# Designing a minibinder for a BAG domain protein from Ceratobasidiaceae

Target sequence: MQVISAAPWGSYAEYVHGMFQRTTHDSEWNLCQTASRTDPTEAHNDIQEALAELESRVDTFHFPDSLDFQQAPANGQVPQLADTKRNTAVNEHYKKLEELSNRLQRIKTKGDEAVRSSKADAIAQVQEELEELERRKMAVWHNVSLLMGR

Starting binder: SNPELDQLYREILEAAREYRAARAEYLRAKAQARGRSREELRELLRLSQTVMDYGAKVKRLTRRFAFLLKFSPARRSPRYRARLREGERLARQV

Modelled complex:
């Protein structure tokens, strides 16, 4: 997806960096604050790095048309994925998204509202991708269930 | 006026149209399939994946629009805020 995977994410990161560069050049404020406390630019860069990794993983991940499920429980619940070679890409994608969420949660905002808002937004984006994976897993299971009940 | 936001809004609307078209195709195929053949069920899965792709696209584009607007000089513009609300409405429907 040309606009989502390349230009918008790249333009987004460049746009945010331009804002911080202008603030640095346009204000004595940044010189004083850089010397004495946590620089909001550092936290913002950390958030940007996580979002760039999220974009890269989402853009390159291809959800498979088949999955290996563990044995279905008798109550009809969706079984968990088996730990097989076929499932490696999906299981790794889950793991990496969870690691991104944990990484974002560890970023210290120290009361900076812009950083706090950006961090919350980034965590929500990672969570939405985890939910999207779950929806796709459930769609595959539903299809498998129909085939088995034939 | 913000050309990047203008373009992004057009892309949201296009992705929403693509979602609706893909969903209509999926529903037609589902109504015609009797659930009898492996080929029919595999095609339904493929079509459902396409619907999910466009739904995710609407959501991702809308979030990008929201972020860019938040850090834009146009952040208080009623026009762009209305477009954000429309994108958010479309994203909830997918």
């Amino acid at each position: 997806m040309q606009v989502i995977s390349a230009a918008p994410w790249g333009s987004y990161a460049e746009y945010v960096h331009g804002m911080f560069q202008r603030t640095t050049h346009d204000s004595e404020w940044n010189l004083c604050q850089t010397a004495s406390r946590t620089d909001p630019t550092e936290a913002h860069n950390d958030i940007q790095e996580a979002l760039a990794e999220l974009e890269s993983r989402v853009d390159t991940f291809h959800f498979p048309d088949s999955l290996d499920f563990q044995q279905a429980p008798a109550n009809g619940q969706v079984p968990q994925l088996a730990d097989t070679k076929r499932n490696t890409a999906v299981n790794e994608h889950y793991k990496k998204l969870e690691e991104l969420s944990n990484r974002l949660q560890r970023i210290k905002t120290k009361g900076d509202e812009a950083v706090r808002s950006s961090k919350a937004d980034a965590i929500a984006q990672v969570q939405e991708e985890l939910e999207e994976l779950e929806r796709r897993k459930m769609a595959v299971w539903h299809n498998v269930s129909l085939l088995m009940g034939r | 006026s913000n050309p990047e936001l203008d373009q992004l809004y057009r892309e949201i609307l296009e992705a929403a149209r693509e979602y609706r078209a893909a969903r209509a195709e999926y529903l037609r195929a589902k109504a015609q399939a009797r659930g009898r053949s492996r080929e029919e069920l595999r095609e339904l899965l493929r079509l459902s994946q396409t619907v999910m792709d466009y739904g995710a696209k609407v959501k991702r584009l809308t979030r990008r629009f929201a972020f860019l607007l938040k850090f834009s000089p146009a952040r208080r513009s009623p026009r762009y805020r209305a477009r954000l609300r429309e994108g958010e409405r479309l994203a909830r429907q997918v």

All structures and binding changes described here come from computer predictions, not measurements.

## Along the binder's second helix

The first design changes arginine 42 to tyrosine, lysine 57 to glutamine, arginine 63 to glutamate and serine 72 to glycine. Arg63 rests against the target's Gln125 and Glu128, Arg42 grazes its Asp65, and the others make no lasting contact. How would this fare against the starting binder?

It is predicted to bind far worse, with no reliable placement on the target. Glutamate beside an acidic patch may be repelled, though any of the four mutations could contribute. The starting binder remains the working design.

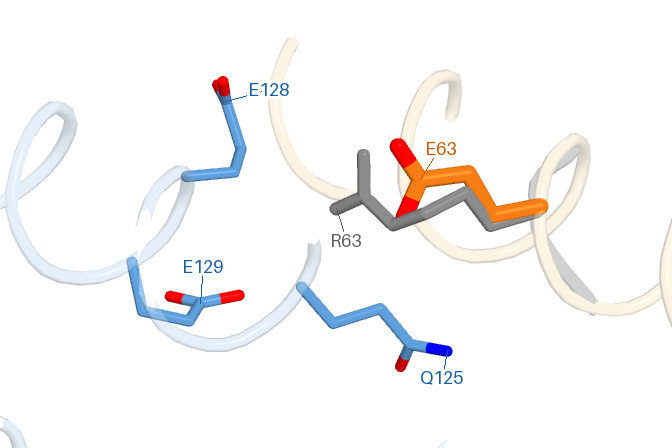
Arginine 63 to glutamate, overlaid on the earlier pose near target Gln125, Glu128 and Glu129, with the old side chain gray, the new one orange and target residues blue. In every panel, a dashed line is a polar contact in that particular model; the description keeps to bonds found in a majority of the models.

Next come glutamate 11 to alanine, glutamine 49 to arginine, leucine 68 to alanine and arginine 76 to phenylalanine. Gln49 hydrogen-bonds to target Arg136, Leu68 brushes target Tyr15, and the other two have no steady partner. Is this design worse at binding?

No, the predictions are comparable, and the working design stays. Arg49 forms a salt bridge with target Asp65. The binder shifts, gaining contacts through Tyr26 and Lys30 while losing some through Arg38 and Leu41, perhaps an even trade.

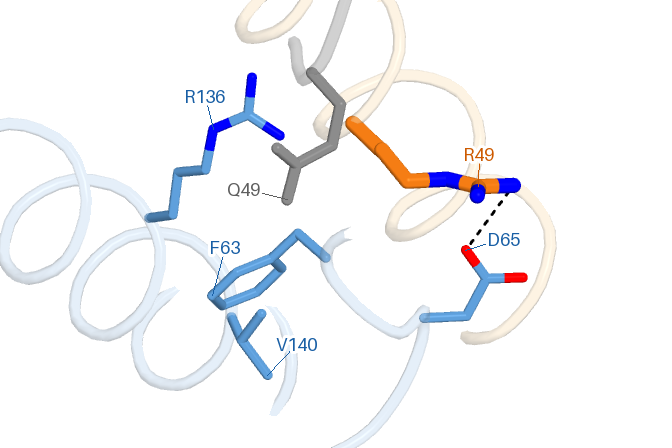
Glutamine 49 to arginine, with target Phe63, Asp65, Arg136 and Val140.

Consider serine 37 to alanine, leucine 41 to threonine, arginine 42 to glutamate and arginine 64 to tyrosine. Leu41 lies against the target's Leu146 and Leu147, with a backbone hydrogen bond to Asn143, and Arg64 touches its Pro8. Ser37 and Arg42 only skim the surface. How do these mutations alter the interaction?

The predicted interaction is greatly diminished, and they are dropped. In a shifted pose, Tyr64 meets target Tyr15 and Met19, while Thr41 keeps only Leu147. Lost hydrophobic packing may be part of the cost.

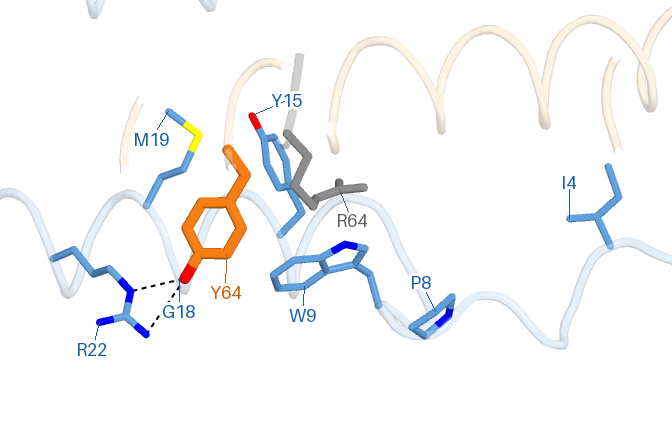
Arginine 64 to tyrosine, with target residues including Pro8, Tyr15 and Met19.

The binder's Asp53 forms a salt bridge with target Arg136. Where does aspartate 53 to asparagine stand relative to the working design?

It falls behind in predicted binding and is set aside. Asn53 still hydrogen-bonds to Arg136, but binder Gln49 no longer does. Since the two side chains are similar in shape, the negative charge probably matters.

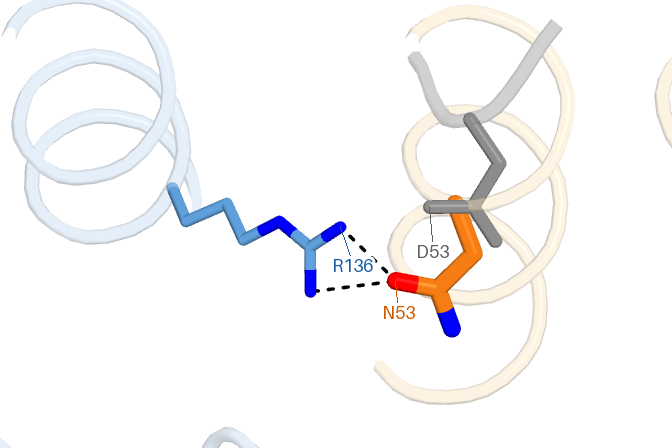
Aspartate 53 to asparagine, beside target Arg136.

Now take glutamate 11 to asparagine, alanine 56 to arginine, arginine 64 to asparagine and phenylalanine 71 to proline. Glu11 has no steady contact, while Ala56 touches the target's Glu132, Arg64 its Pro8, and Phe71 its Tyr15 and Met19. Does the binder bind better with these?

No, it is expected to bind worse, so none is kept. The pose shifts, and Asn64 and Pro71 lose touch with the target. Arg56 pairs with target Glu129 but sits near the like-charged Arg136. That repulsion, or proline disturbing the helix, could contribute.

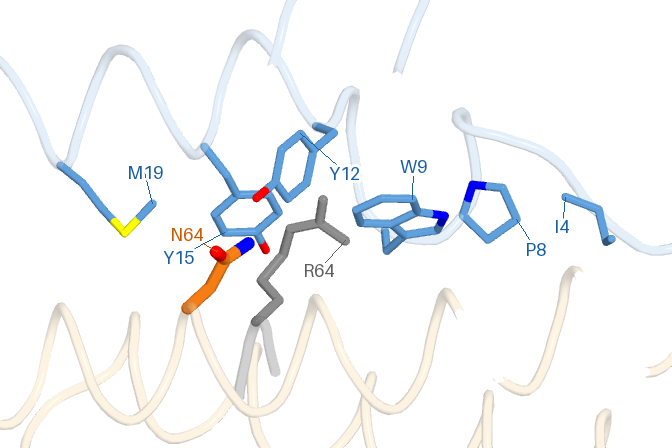
Arginine 64 to asparagine, with target residues including Pro8, Tyr12 and Tyr15.

## The face opposite target Arg136 and Val140

The binder's Leu45 nestles against target Val140 and Asn143. Would leucine 45 to phenylalanine make the binder better?

Probably, yes: predicted binding improves, and this becomes the working design. Phe45 keeps both partners and adds Ala139, suggesting that the larger ring covers this mostly nonpolar patch more fully. Farther along, binder Arg64 gains a salt bridge with target Asp59.

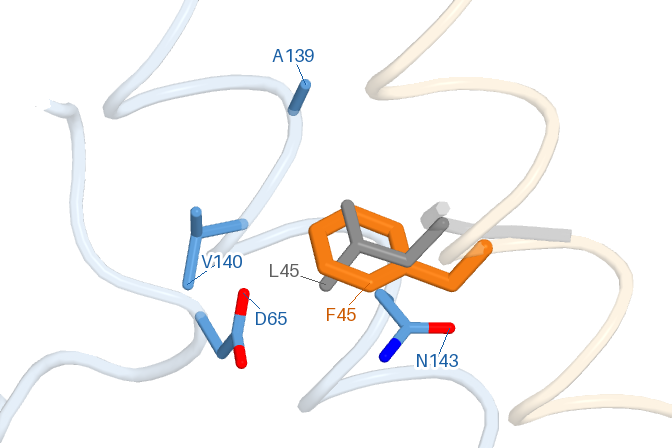
Leucine 45 to phenylalanine, with target Asp65, Ala139, Val140 and Asn143.

Phe45 now covers those three residues. Gln49 bonds to the target's Arg136, Met52 lies over its Arg135, Arg136 and Ala139, and Phe71 touches its Ser118. Were the binder to carry phenylalanine 45 to valine, glutamine 49 to methionine, methionine 52 to isoleucine and phenylalanine 71 to tyrosine, how would it fare?

Likely better, by prediction, and all four carry forward. Met49 fits against target Phe63 and Arg136, while Val45 and Ile52 each touch less and Tyr71 makes no steady contact. Methionine's flexible, nonpolar chain may suit Phe63, but the pose also shifts, bringing binder Tyr26 and Lys30 onto the target, so credit cannot be assigned.

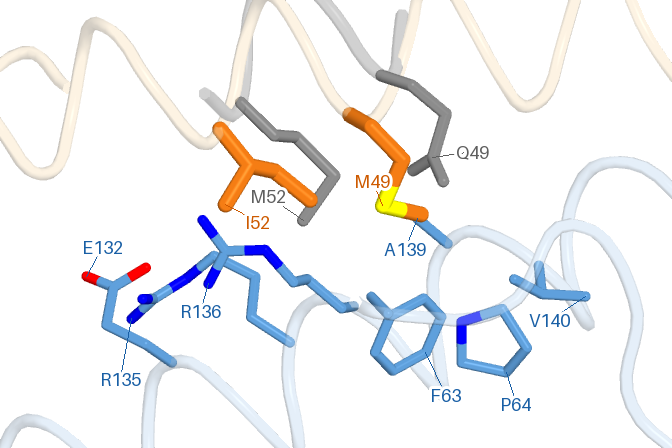
Glutamine 49 to methionine and methionine 52 to isoleucine, with target residues including Phe63, Arg135, Arg136 and Ala139.

Val45 touches only target Val140, and Ile52 meets target Arg135 and Arg136. Is a design with valine 45 to phenylalanine and isoleucine 52 to methionine worse at binding?

No, it is predicted to be better, and it becomes the working design, retaining Met49 and Tyr71. Phe45 regains target Asn143 and Met52 regains Ala139. Longer side chains may fill this surface better than short, branched ones, although the binder also adopts a different pose.

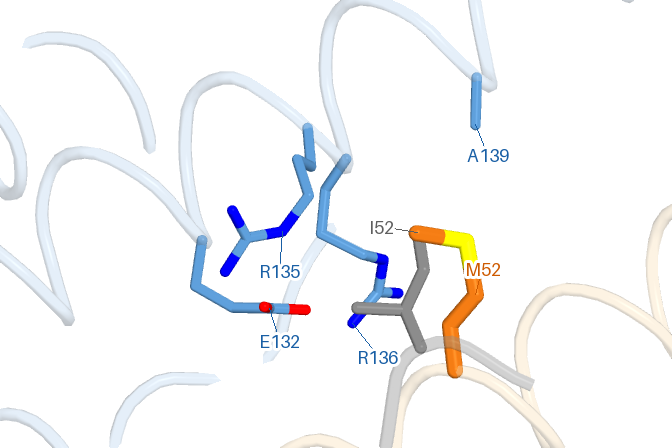
Isoleucine 52 to methionine, with target Glu132, Arg135, Arg136 and Ala139.

## The loop and the charged stretch

In the binder's loop, Arg36 makes a backbone hydrogen bond with target Arg150. How does arginine 36 to asparagine alter the interaction?

Predicted binding is about the same, so Arg36 stays. Asn36 has no steady contact, which suggests that this peripheral bond contributes little.

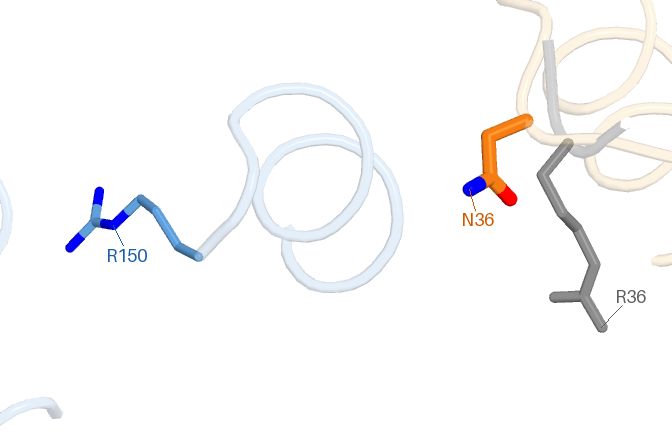
Arginine 36 to asparagine, near target Arg150.

Met49 rests on the target's Phe63 and Arg136, while Lys70 hydrogen-bonds to its Ser117 and pairs with Asp121. Where does a design with methionine 49 to leucine and lysine 70 to glycine stand?

It is predicted to fall far behind, with no dependable pose, and is discarded. Glycine removes a salt bridge and can loosen a helix, while leucine may fit differently from methionine. Their effects cannot be separated here.

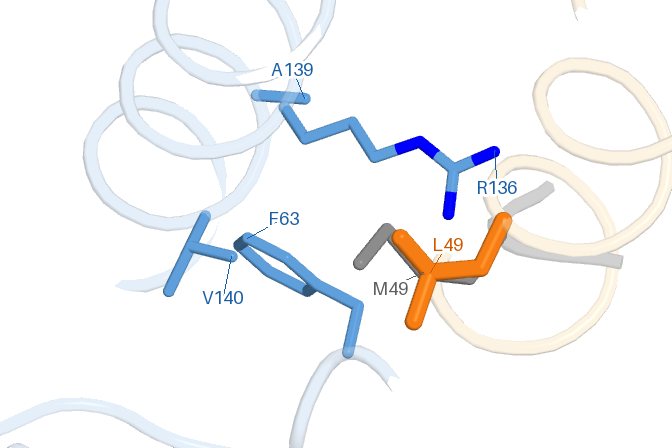
Methionine 49 to leucine, with target Phe63, Arg136, Ala139 and Val140.

The binder's Arg60 lies against target Val58 and forms a salt bridge with Glu129. Does the binder bind better with arginine 60 to asparagine?

No, the prediction is far worse, with no convincing placement, so Arg60 stays. Short, neutral asparagine probably cannot replace arginine's combination of reach and charge.

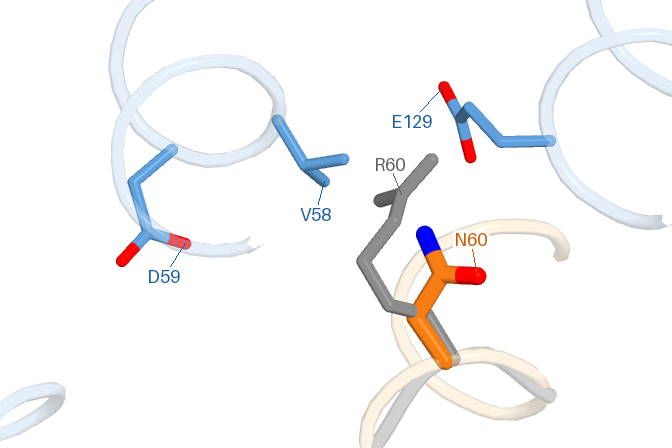
Arginine 60 to asparagine, with target Val58, Asp59 and Glu129.

Leu41 touches the target's Leu147, and Arg63 lies on its Glu128 while pairing with Glu129. Would leucine 41 to glutamate and arginine 63 to phenylalanine make the binder better?

Probably not: predicted binding is far worse, and neither is kept. Glu41 gains a salt bridge with target Arg150, and Phe63 reaches target Leu51, Asp121 and Gln125. However, the bridge to Glu129 disappears, as does binder Lys59's bridge to Glu132. The new contacts may not repay those losses.

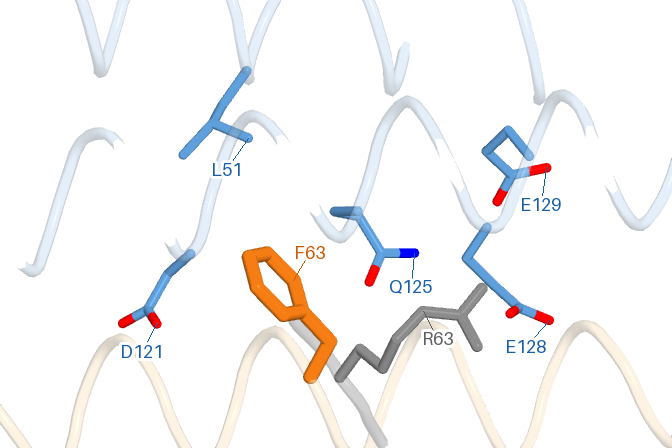
Arginine 63 to phenylalanine, with target Leu51, Asp121, Gln125, Glu128 and Glu129.

## The hydrophobic contacts and their neighbors

Asn2 has no steady partner. Phe45 touches the target's Val140 and Asn143, Ala56 its Glu132, and Arg60 its Val58 and Glu129. Were the binder to carry asparagine 2 to phenylalanine, phenylalanine 45 to isoleucine, alanine 56 to isoleucine and arginine 60 to phenylalanine, how would it fare?

Likely far worse, by prediction, so the working design stands. The pose shifts, Ile45 trades target Val140 for Leu147, and Ile56 adds Trp9. Phe60 lies against target Glu55, Val58 and Glu129 without a salt bridge. As with Asn60, the missing charge is a plausible culprit, though other mutations accompany it.

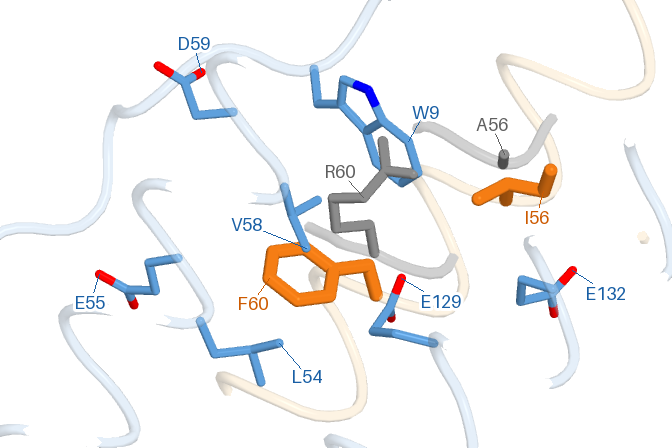
Arginine 60 to phenylalanine and alanine 56 to isoleucine, with target residues including Trp9, Val58, Glu129 and Glu132.

The binder's Phe67 sits against target Leu51, Ser118 and Asp121. Is phenylalanine 67 to glycine worse at binding?

Yes, far worse in the prediction, and Phe67 stays. Gly67 makes no steady contact, and binder Lys59 and Arg64 lose salt bridges. The ring may anchor this end, and glycine may also weaken the helix.

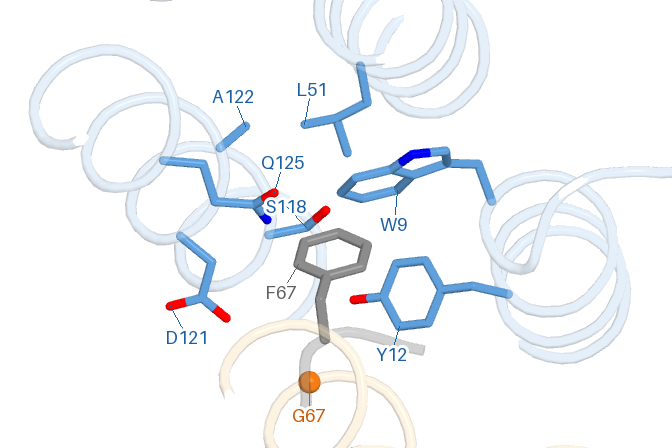
Phenylalanine 67 to glycine, with target residues including Leu51, Ser118 and Asp121.

Met49 contacts the target's Phe63 and Arg136, and Met52 spans its Arg135, Arg136 and Ala139. How do methionine 49 to aspartate and methionine 52 to phenylalanine alter the interaction?

The predicted interaction is much diminished, and both are dropped. Asp49 forms a salt bridge with target Arg136 but leaves Phe63, while Phe52 keeps the same partners. Binder Arg64 also loses its bridge to Asp59. Lost nonpolar packing or the ring's stiffness could be responsible.

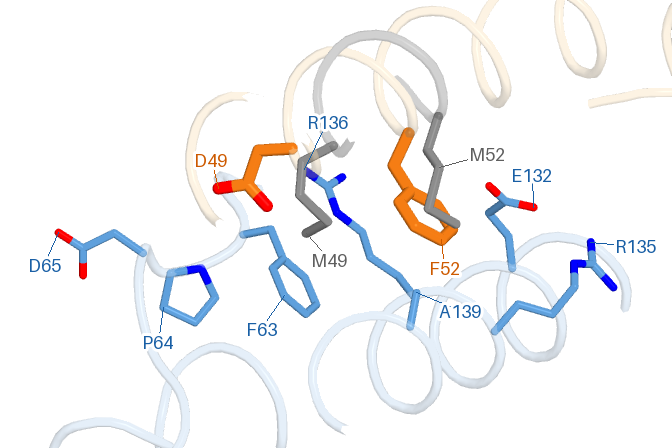
Methionine 52 to phenylalanine and methionine 49 to aspartate, with target residues including Phe63, Arg135, Arg136 and Ala139.

## The whole interface

The best design carries leucine 45 to phenylalanine, glutamine 49 to methionine and phenylalanine 71 to tyrosine. It is predicted to bind far better than the start, with a confidently modelled interface.

Final sequence: SNPELDQLYREILEAAREYRAARAEYLRAKAQARGRSREELRELFRLSMTVMDYGAKVKRLTRRFAFLLKYSPARRSPRYRARLREGERLARQV

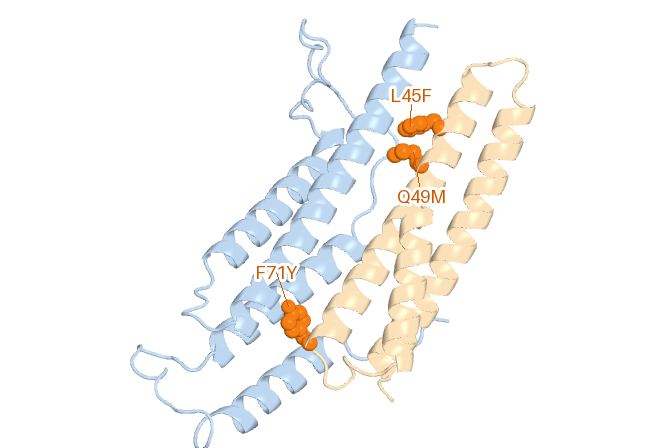
The final complex, with the target pale blue, the binder pale orange and side chains that differ from the start as orange spheres.

The predictions favor a helix with nonpolar contacts on either side of a charged middle. At one end, binder Phe45 covers target Val140 and Asn143, with Met49 against Phe63 and Met52 reaching Ala139. At the other, binder Phe67 rests on target Leu51, while Lys70 and Tyr71 bond to Ser117 and Asp121. The methionines, Lys70 and Tyr71 were only changed alongside other residues, so their individual worth is less certain.

Between these ends, the predictions favor complementary charges: binder Asp53 facing target Arg136, and binder Lys59, Arg60, Arg63 and Arg64 facing the acidic Glu132, Glu129, Glu55 and Asp59. The loop contact at binder position 36 appears dispensable. The predictions argue against neutralizing Asp53 or Arg60, stripping the ring from Phe67, or assuming that one new salt bridge will make up for contacts lost elsewhere.